A leucine on a short helix of gluconokinase lay amid the surface against which this nanobody was designed. All structures and binding effects described here were predicted by computation, and none was measured.

Target sequence: MNLVIMGVCGCGKSTVGERLATALNADFIEGDSFHPLENVQRMSAGTPLTDADRAPWLSRLAQELATANAAGRSKVLSCSALKRRYREQLAASGPVTFVYLQGTRDEIERRMALRQNHFMVASMVASQFEALEEPAPDEPCIRVSILQTVDQIVDQVLKALETT

Starting nanobody: EVQLVESGGGLVQPGGSLRLSCAASGFTVRRSIMGWFRQAPGQEREFVAAINGYTGETDYSDSAEGRFTISRDNAKNTVYLQMNSLKPEDTGVYFCARIHLTFSGLYIDVWGQGTQVTVSS

In silico complex, binder last:
């Protein structure tokens, strides 16, 4: 069983993903760790990534999911996956369930303001909400509010997985 | 608790070498992108080097290329920066960081306290 924990920055993807991976005896993968490092230099210089820049990264993440499916193993992957075509690319290699950590822009901005992030914060949130294409009803997705605690979110997701 | 602790800074003559260390706790370097940044007096922090703990791939700023080497020891959960051929313009506080590449930009969720590097004659 493969899960992709999606949402904008600051919604708790890694925290929720790590907890779900533990509960499912699955490997957790931080999707951002698979970026080509040339993206680090470009982004630190203020250059945004294009869809073409993301394509190899998404393809590598899809391969990690496909490898787990073929081996009968489970993985939990954190990935913003903000656009439908990104989600389709991740799902192209086999069955994937998305977990959408849903929050308002105001709530995400409030959470990010409480953290000591000195490099780039406010513009990140705005641009991610501008890019966000929320999962449609026809997408295989468990939608949860970030207004709950991490424990409540994890319990809700685990219960939803039992009924499918 | 996630924490980064730098060490190894000091005073060195031009042309000299230093090796910086960054001990990580509360997370695994092997599953992270780690970086070194530096800040000269009166300036913003600037990128120096990054390493992908999972793949081992590295990248360097133009000023670091050829002189500095970032590495990691996954068994010690530690990142290193070997700095050779040091110049006065390398003077500053060096920070270790855990890097996230988000959809809309680079995000750093934890910094070390920094270690001072001074290159003077």
């Amino acid at each position: 069983m493969n899960l992709v924990i999606m949402g904008v920055c600051g919604c708790g993807k890694s925290t929720v993903g790590e907890r779900l991976a533990t509960a499912l005896n699955a490997d957790f993968i931080e999707g951002d760790s698979f970026h080509p490092l040339e993206n680090v230099q470009r982004m630190s210089a203020g250059t945004p990534l294009t869809d073409a820049d993301r394509a190899p990264w998404l393809s590598r993440l899809a391969q990690e999911l496909a490898t787990a499916n073929a081996a009968g193993r489970s993985k939990v992957l954190s990935c913003s996956a903000l656009k439908r075509r990104y989600r389709e690319q991740l799902a192209a290699s086999g069955p994937v369930t998305f977990v959408y950590l849903q929050g308002t822009r105001d709530e995400i901005e409030r959470r990010m303001a409480l953290r000591q992030n000195h490099f780039m914060v406010a513009s990140m949130v705005a641009s991610q909400f501008e890019a966000l294409e929320e999962p449609a009803p026809d997408e295989p997705c468990i939608r949860v509010s970030i207004l709950q605690t991490v424990d409540q979110i994890v319990d809700q997701v685990l219960k939803a997985l039992e009924t499918t | 608790e996630v924490q980064l602790v730098e060490s190894g800074g000091g005073l060195v003559q031009p042309g000299g070498s230093l090796r910086l260390s960054c001990a990580a706790s509360g997370f695994t370097v092997r599953r992270s992108i780690m970086g070194w940044f530096r800040q000269a007096p009166g300036q913003e922090r600037e990128f120096v080097a990054a390493i992908n703990g999972y793949t081992g791939e590295t990248d360097y700023s133009d000023s670091a290329e050829g002189r500095f080497t970032i590495s990691r020891d996954n068994a010690k959960n530690t990142v290193y920066l070997q700095m050779n051929s040091l110049k006065p313009e390398d003077t500053g506080v060096y920070f270790c960081a855990r890097i996230h590449l988000t959809f809309s930009g680079l995000y750093i969720d934890v910094w070390g306290q920094g270690t001072q590097v001074t290159v003077s004659s």

Residues were numbered sequentially along each chain, without an antibody scheme. That leucine, target Leu37, initially lay against CDR1 and CDR2, while CDR3 reached target residues including Met43, Arg54, Phe119 and Met124. Each mutant was built on the best binder so far, termed the reference.

Relative to the starting reference, changing isoleucine 33 to valine, leucine 101 to glutamate and serine 104 to arginine weakened the predicted interaction. Binder Ile33 had rested on target Ser33 and Leu37, Leu101 on a target patch including Val40 and Met43, and Ser104 had hydrogen-bonded to target Gln128 and the Met124 backbone. The mutant could not be placed reliably. A charge against the nonpolar patch was a plausible cause, but was not tested alone.

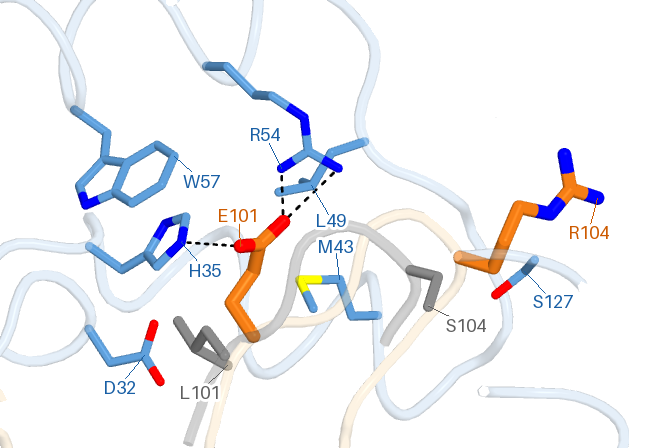
Leucine 101 to glutamate and serine 104 to arginine, with old side chains gray, new ones orange and target residues, including His35, Met43 and Ser127, blue. Here and below, any dashes link polar atoms that lie close in one sampled model; the discussion ignores those that don't recur across predictions.

Benchmarked against the reference, the mutant combining valine 29 to isoleucine, serine 32 to tyrosine and tyrosine 107 to phenylalanine ranked higher for predicted binding. In CDR1, Ser32 had only grazed target Ser33, whereas Tyr32 lay against target Ser14, Glu18 and Glu30 and hydrogen-bonded to Glu18. Binder residue 107 lost its hydrogen bond to target Arg115, kept Met112 and exchanged Met124 for Gly10; residue 29 made no lasting contact in either form. The new tyrosine seemed the likeliest contributor, and all three replacements were carried forward.

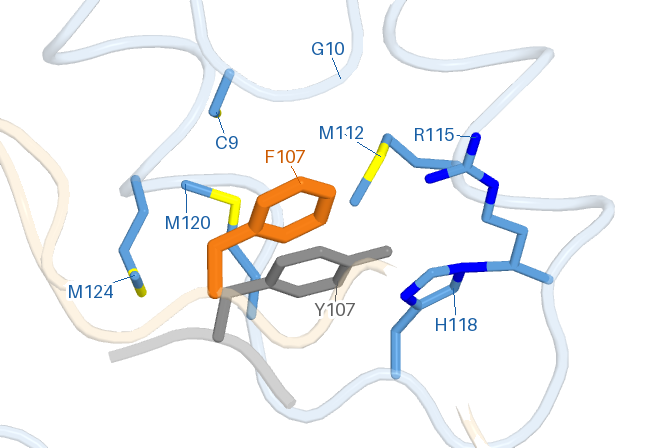
Tyrosine 107 to phenylalanine, with target Gly10, Met112, Arg115 and Met124.

Changing histidine 100 to asparagine yielded a binder expected to grip the target less firmly than the reference. The CDR3 histidine had leaned on target Glu30 and hydrogen-bonded to Asp32. Asparagine only brushed Asp32, suggesting that it was too short to engage this acidic patch.

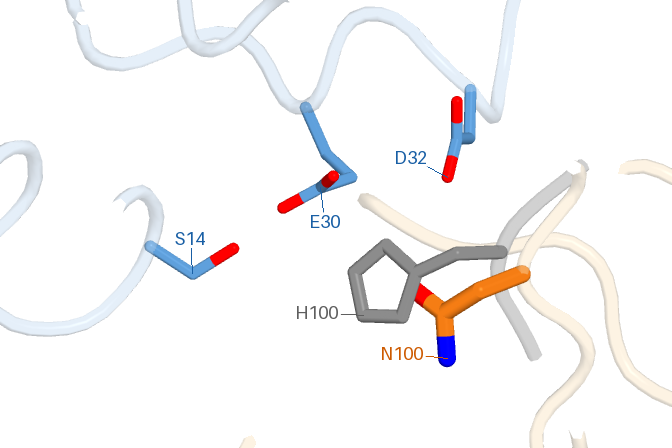
Histidine 100 to asparagine, with target Ser14, Glu30 and Asp32.

Versus the reference, serine 104 to histidine together with isoleucine 108 to histidine was predicted to bind worse. Binder residue 104 traded hydrogen bonds to target Gln128 and the Met124 backbone for one to Ser127, and binder Thr102 also lost its bond to Gln128. Residue 108, previously without stable contact, merely skimmed target Phe119. A bulky ring may have disrupted bonds suited to small hydroxyl side chains.

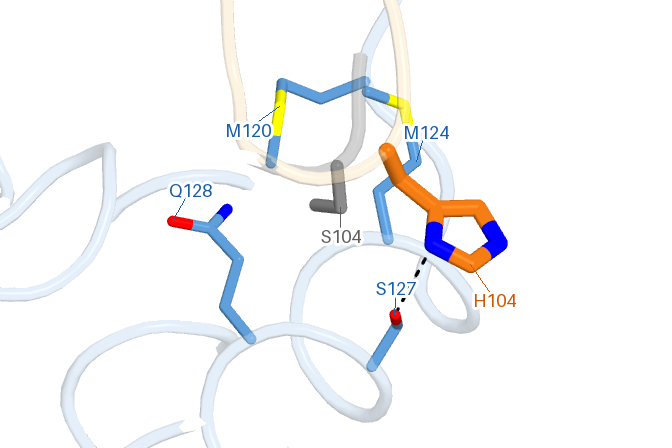
Serine 104 to histidine, with target Met124, Ser127 and Gln128.

When arginine 31 was changed to asparagine and tyrosine 32 to serine, computed binding went down. Binder residue 31 stayed against target Phe28 but lost a salt bridge to Glu18 and a backbone hydrogen bond to Ser33. Serine gave up the tyrosine's contacts, so both replacements withdrew CDR1 from target Glu18.

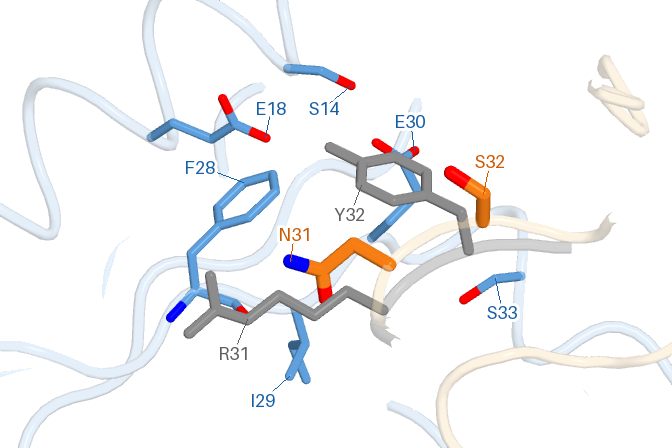
Arginine 31 to asparagine and tyrosine 32 to serine, with target Glu18, Phe28, Glu30 and Ser33.

Carrying tyrosine 32 to serine and phenylalanine 107 to tyrosine, the nanobody was predicted to be a weaker binder than the reference. Binder Ser32 held no steady contact, residue 107 moved from target Gly10 and Met112 to Phe119, and binder His100 lost its bond to target Asp32. This double reversion suggested that binder Ile29 alone could not account for the earlier gain.

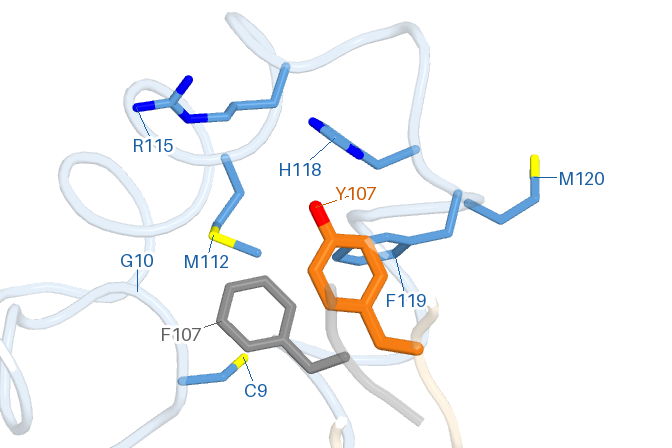
Phenylalanine 107 to tyrosine, with target Gly10, Met112 and Phe119.

Relative to the reference, tyrosine 32 to serine, isoleucine 99 to valine and phenylalanine 107 to tyrosine together made the modelled interaction weaker. Binder Val99 preserved the contact with target Val40, and Tyr107 met target His118, Met120 and Met124, hydrogen-bonding to the histidine. These contacts apparently did not make up for those surrendered at positions 32 and 107.

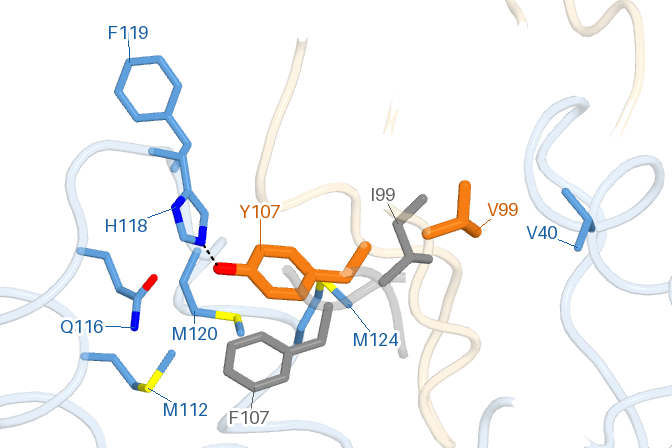
Phenylalanine 107 to tyrosine and isoleucine 99 to valine, with target Val40, His118, Met120 and Met124.

Benchmarked against the reference, the mutant with arginine 31 to tyrosine and arginine 98 to asparagine ranked far higher for predicted binding. Binder Tyr31 replaced the salt bridge to target Glu18 with packing and kept its contacts with Phe28 and Ser33. Binder residue 98 lost only a marginal contact with target Ser14. Meanwhile binder Thr28 gained hydrogen bonds to target Glu18, and binder Ala50 met target Leu37. CDR1 may have seated better, although neither replacement could be credited alone. Both entered the reference.

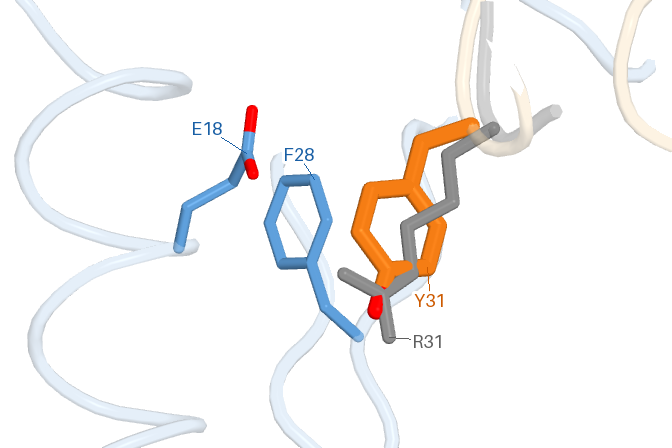
Arginine 31 to tyrosine, with target Glu18 and Phe28.

Changing tyrosine 32 to glutamine and aspartate 59 to glutamate yielded a binder predicted to grip far less firmly than the reference. Glutamine abandoned target Ser14, Glu18, Phe28 and Glu30, and binder Thr28 lost its bonds to Glu18. In CDR2, the longer Glu59 retained target Leu37 and Gln41 but approached target Glu38, probably adding charge repulsion.

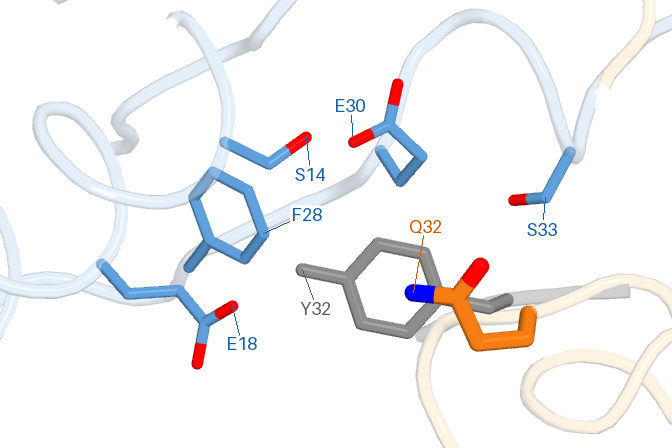
Tyrosine 32 to glutamine, with target Ser14, Glu18, Phe28 and Glu30.

Versus the reference, the isoleucine 33 to valine mutant was computed to bind worse. Valine, one carbon smaller, still touched target Ser33 and Leu37, so its own contacts did not explain the result. However, binder Ala50 left target Leu37, binder Tyr32 left target Phe28, and binder Thr28 lost its backbone bond to target Glu18, suggesting a shift in seating.

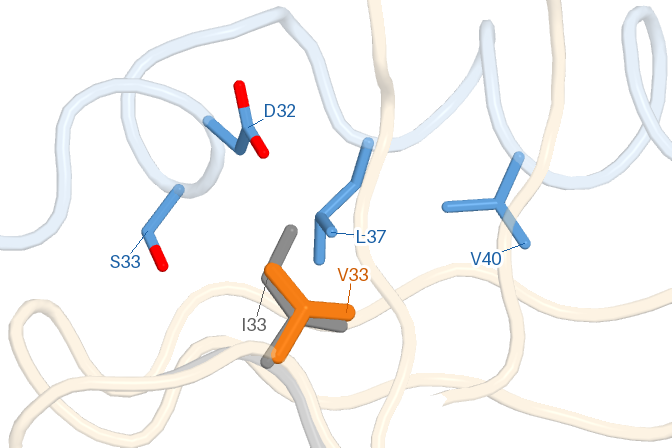
Isoleucine 33 to valine, with target Ser33, Leu37 and Val40.

When tyrosine 32 was changed to phenylalanine and phenylalanine 107 to arginine, predicted binding fell sharply. Lacking the hydroxyl, binder Phe32 kept target Ser14 and Glu30 but lost Glu18 and Phe28. Binder Phe107 had by now been nestled among target Cys9, Met112, Arg115, Asn117 and Met120, whereas arginine reached only Met124. Either the missing hydrogen bond or a positive charge introduced near target Arg115 could have contributed.

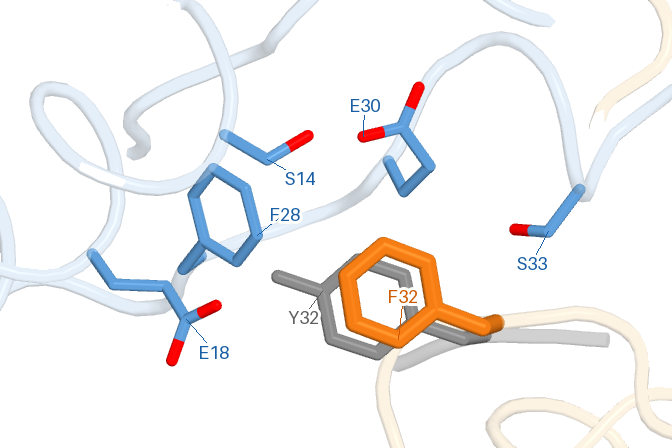
Tyrosine 32 to phenylalanine, with target Ser14, Glu18, Phe28 and Glu30.

Carrying tyrosine 32 to aspartate, the nanobody was expected to be a far weaker binder than the reference. Aspartate lost all the ring's contacts and scarcely reached target Ser33, while binder Thr28 again released target Glu18. This single replacement isolated the importance of position 32, where a short acid was presumably ill suited to target Glu18 and Glu30.

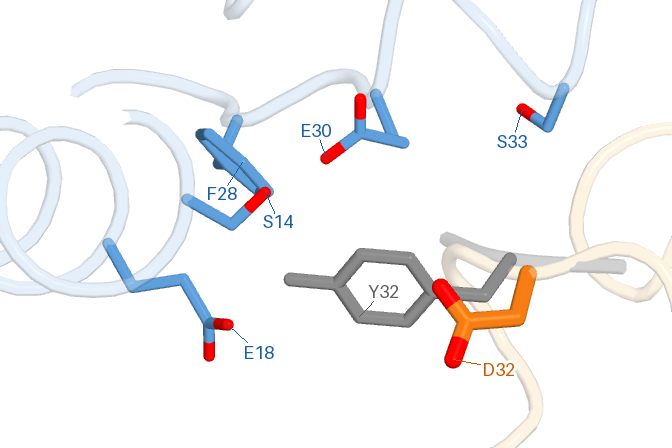
Tyrosine 32 to aspartate, with target Glu18, Glu30 and Ser33.

Relative to the reference, tyrosine 54 to alanine made the predicted interaction stronger. The CDR2 residue gave up its contact with target Phe34, and binder Tyr60 lost a backbone hydrogen bond to target Gln41, but binder Ile33 gained one to target Ser33. Removing the ring perhaps let CDR1 settle closer, though the contacts offered only a partial explanation. The alanine was retained.

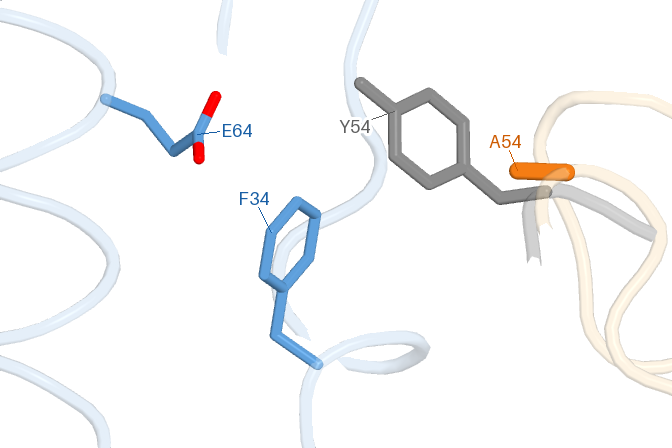
Tyrosine 54 to alanine, with target Phe34 and Glu64.

Benchmarked against this reference, the alanine 50 to aspartate mutant ranked far lower for predicted binding. The alanine had sat against target Leu37, whereas aspartate only grazed target Val40 and Ser44. Binder Ile33 also lost target Leu37 and its backbone bond to Ser33. A carboxylate was probably costly to bury beside the leucine.

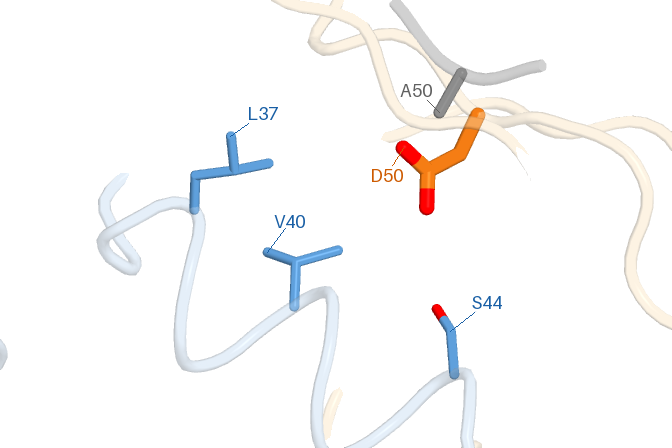
Alanine 50 to aspartate, with target Leu37, Val40 and Ser44.

Changing tyrosine 32 to histidine and phenylalanine 103 to tyrosine yielded a binder modelled as gripping far less firmly than the reference. Histidine kept target Glu30 and the hydrogen bond to Glu18 but lost Ser14 and Phe28. Binder Phe103 had occupied a pocket of target His35, Leu49, Thr50, Asp53, Arg54 and Trp57, whereas tyrosine touched only Arg54 and Leu82. The added hydroxyl may have fitted poorly, but the two effects were not separated.

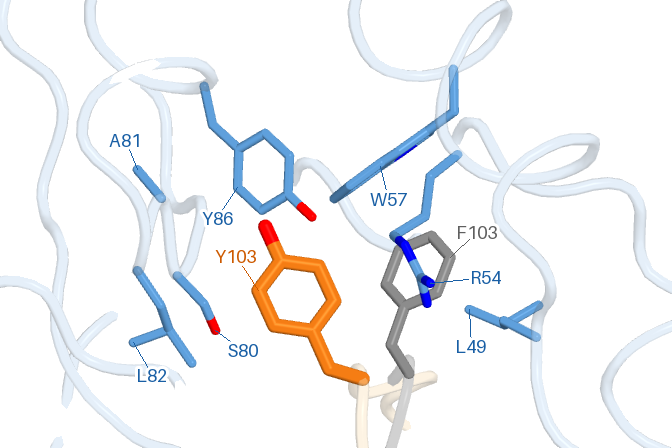
Phenylalanine 103 to tyrosine, with target Leu49, Arg54, Trp57 and Leu82.

The best design overall was the reference established by tyrosine 54 to alanine. It differed from the start in carrying Ile29, Tyr31, Tyr32, Ala54, Asn98 and Phe107, and was predicted to bind far better, through a confidently modelled interface.

Final nanobody: EVQLVESGGGLVQPGGSLRLSCAASGFTIRYYIMGWFRQAPGQEREFVAAINGATGETDYSDSAEGRFTISRDNAKNTVYLQMNSLKPEDTGVYFCANIHLTFSGLFIDVWGQGTQVTVSS

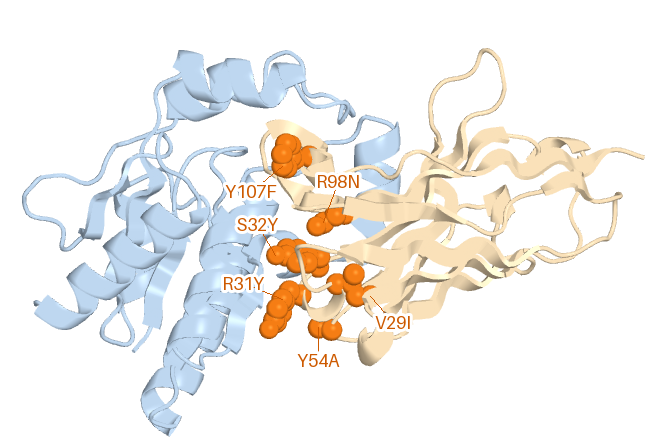
The final complex, with the target pale blue, the binder pale orange and side chains differing from the start as orange spheres.

The predictions favored an aromatic CDR1 against target Glu18 and Phe28, with binder Tyr32 supplying both a ring and a hydrogen bond, supported by Tyr31 and Thr28. Target Leu37 was best served by nonpolar binder Ile33 and Ala50, and binder position 54 did better with alanine than tyrosine. In CDR3, the favored design placed His100 at target Glu30 and Asp32, a small hydroxyl at 104 beside target Gln128, and hydrophobic Leu101, Phe103 and Phe107 against target Met43, Trp57 and Met112, respectively. Of these CDR3 positions, only 100 was tested alone. The predictions disfavored acids at binder positions 32 and 50, shorter side chains at 33 and 100, and every mutant that gave up Tyr32. On the weaker evidence of combined replacements, they also argued against charges at 101 and 107, a longer acid at 59, an added hydroxyl at 103 and bulk at 104.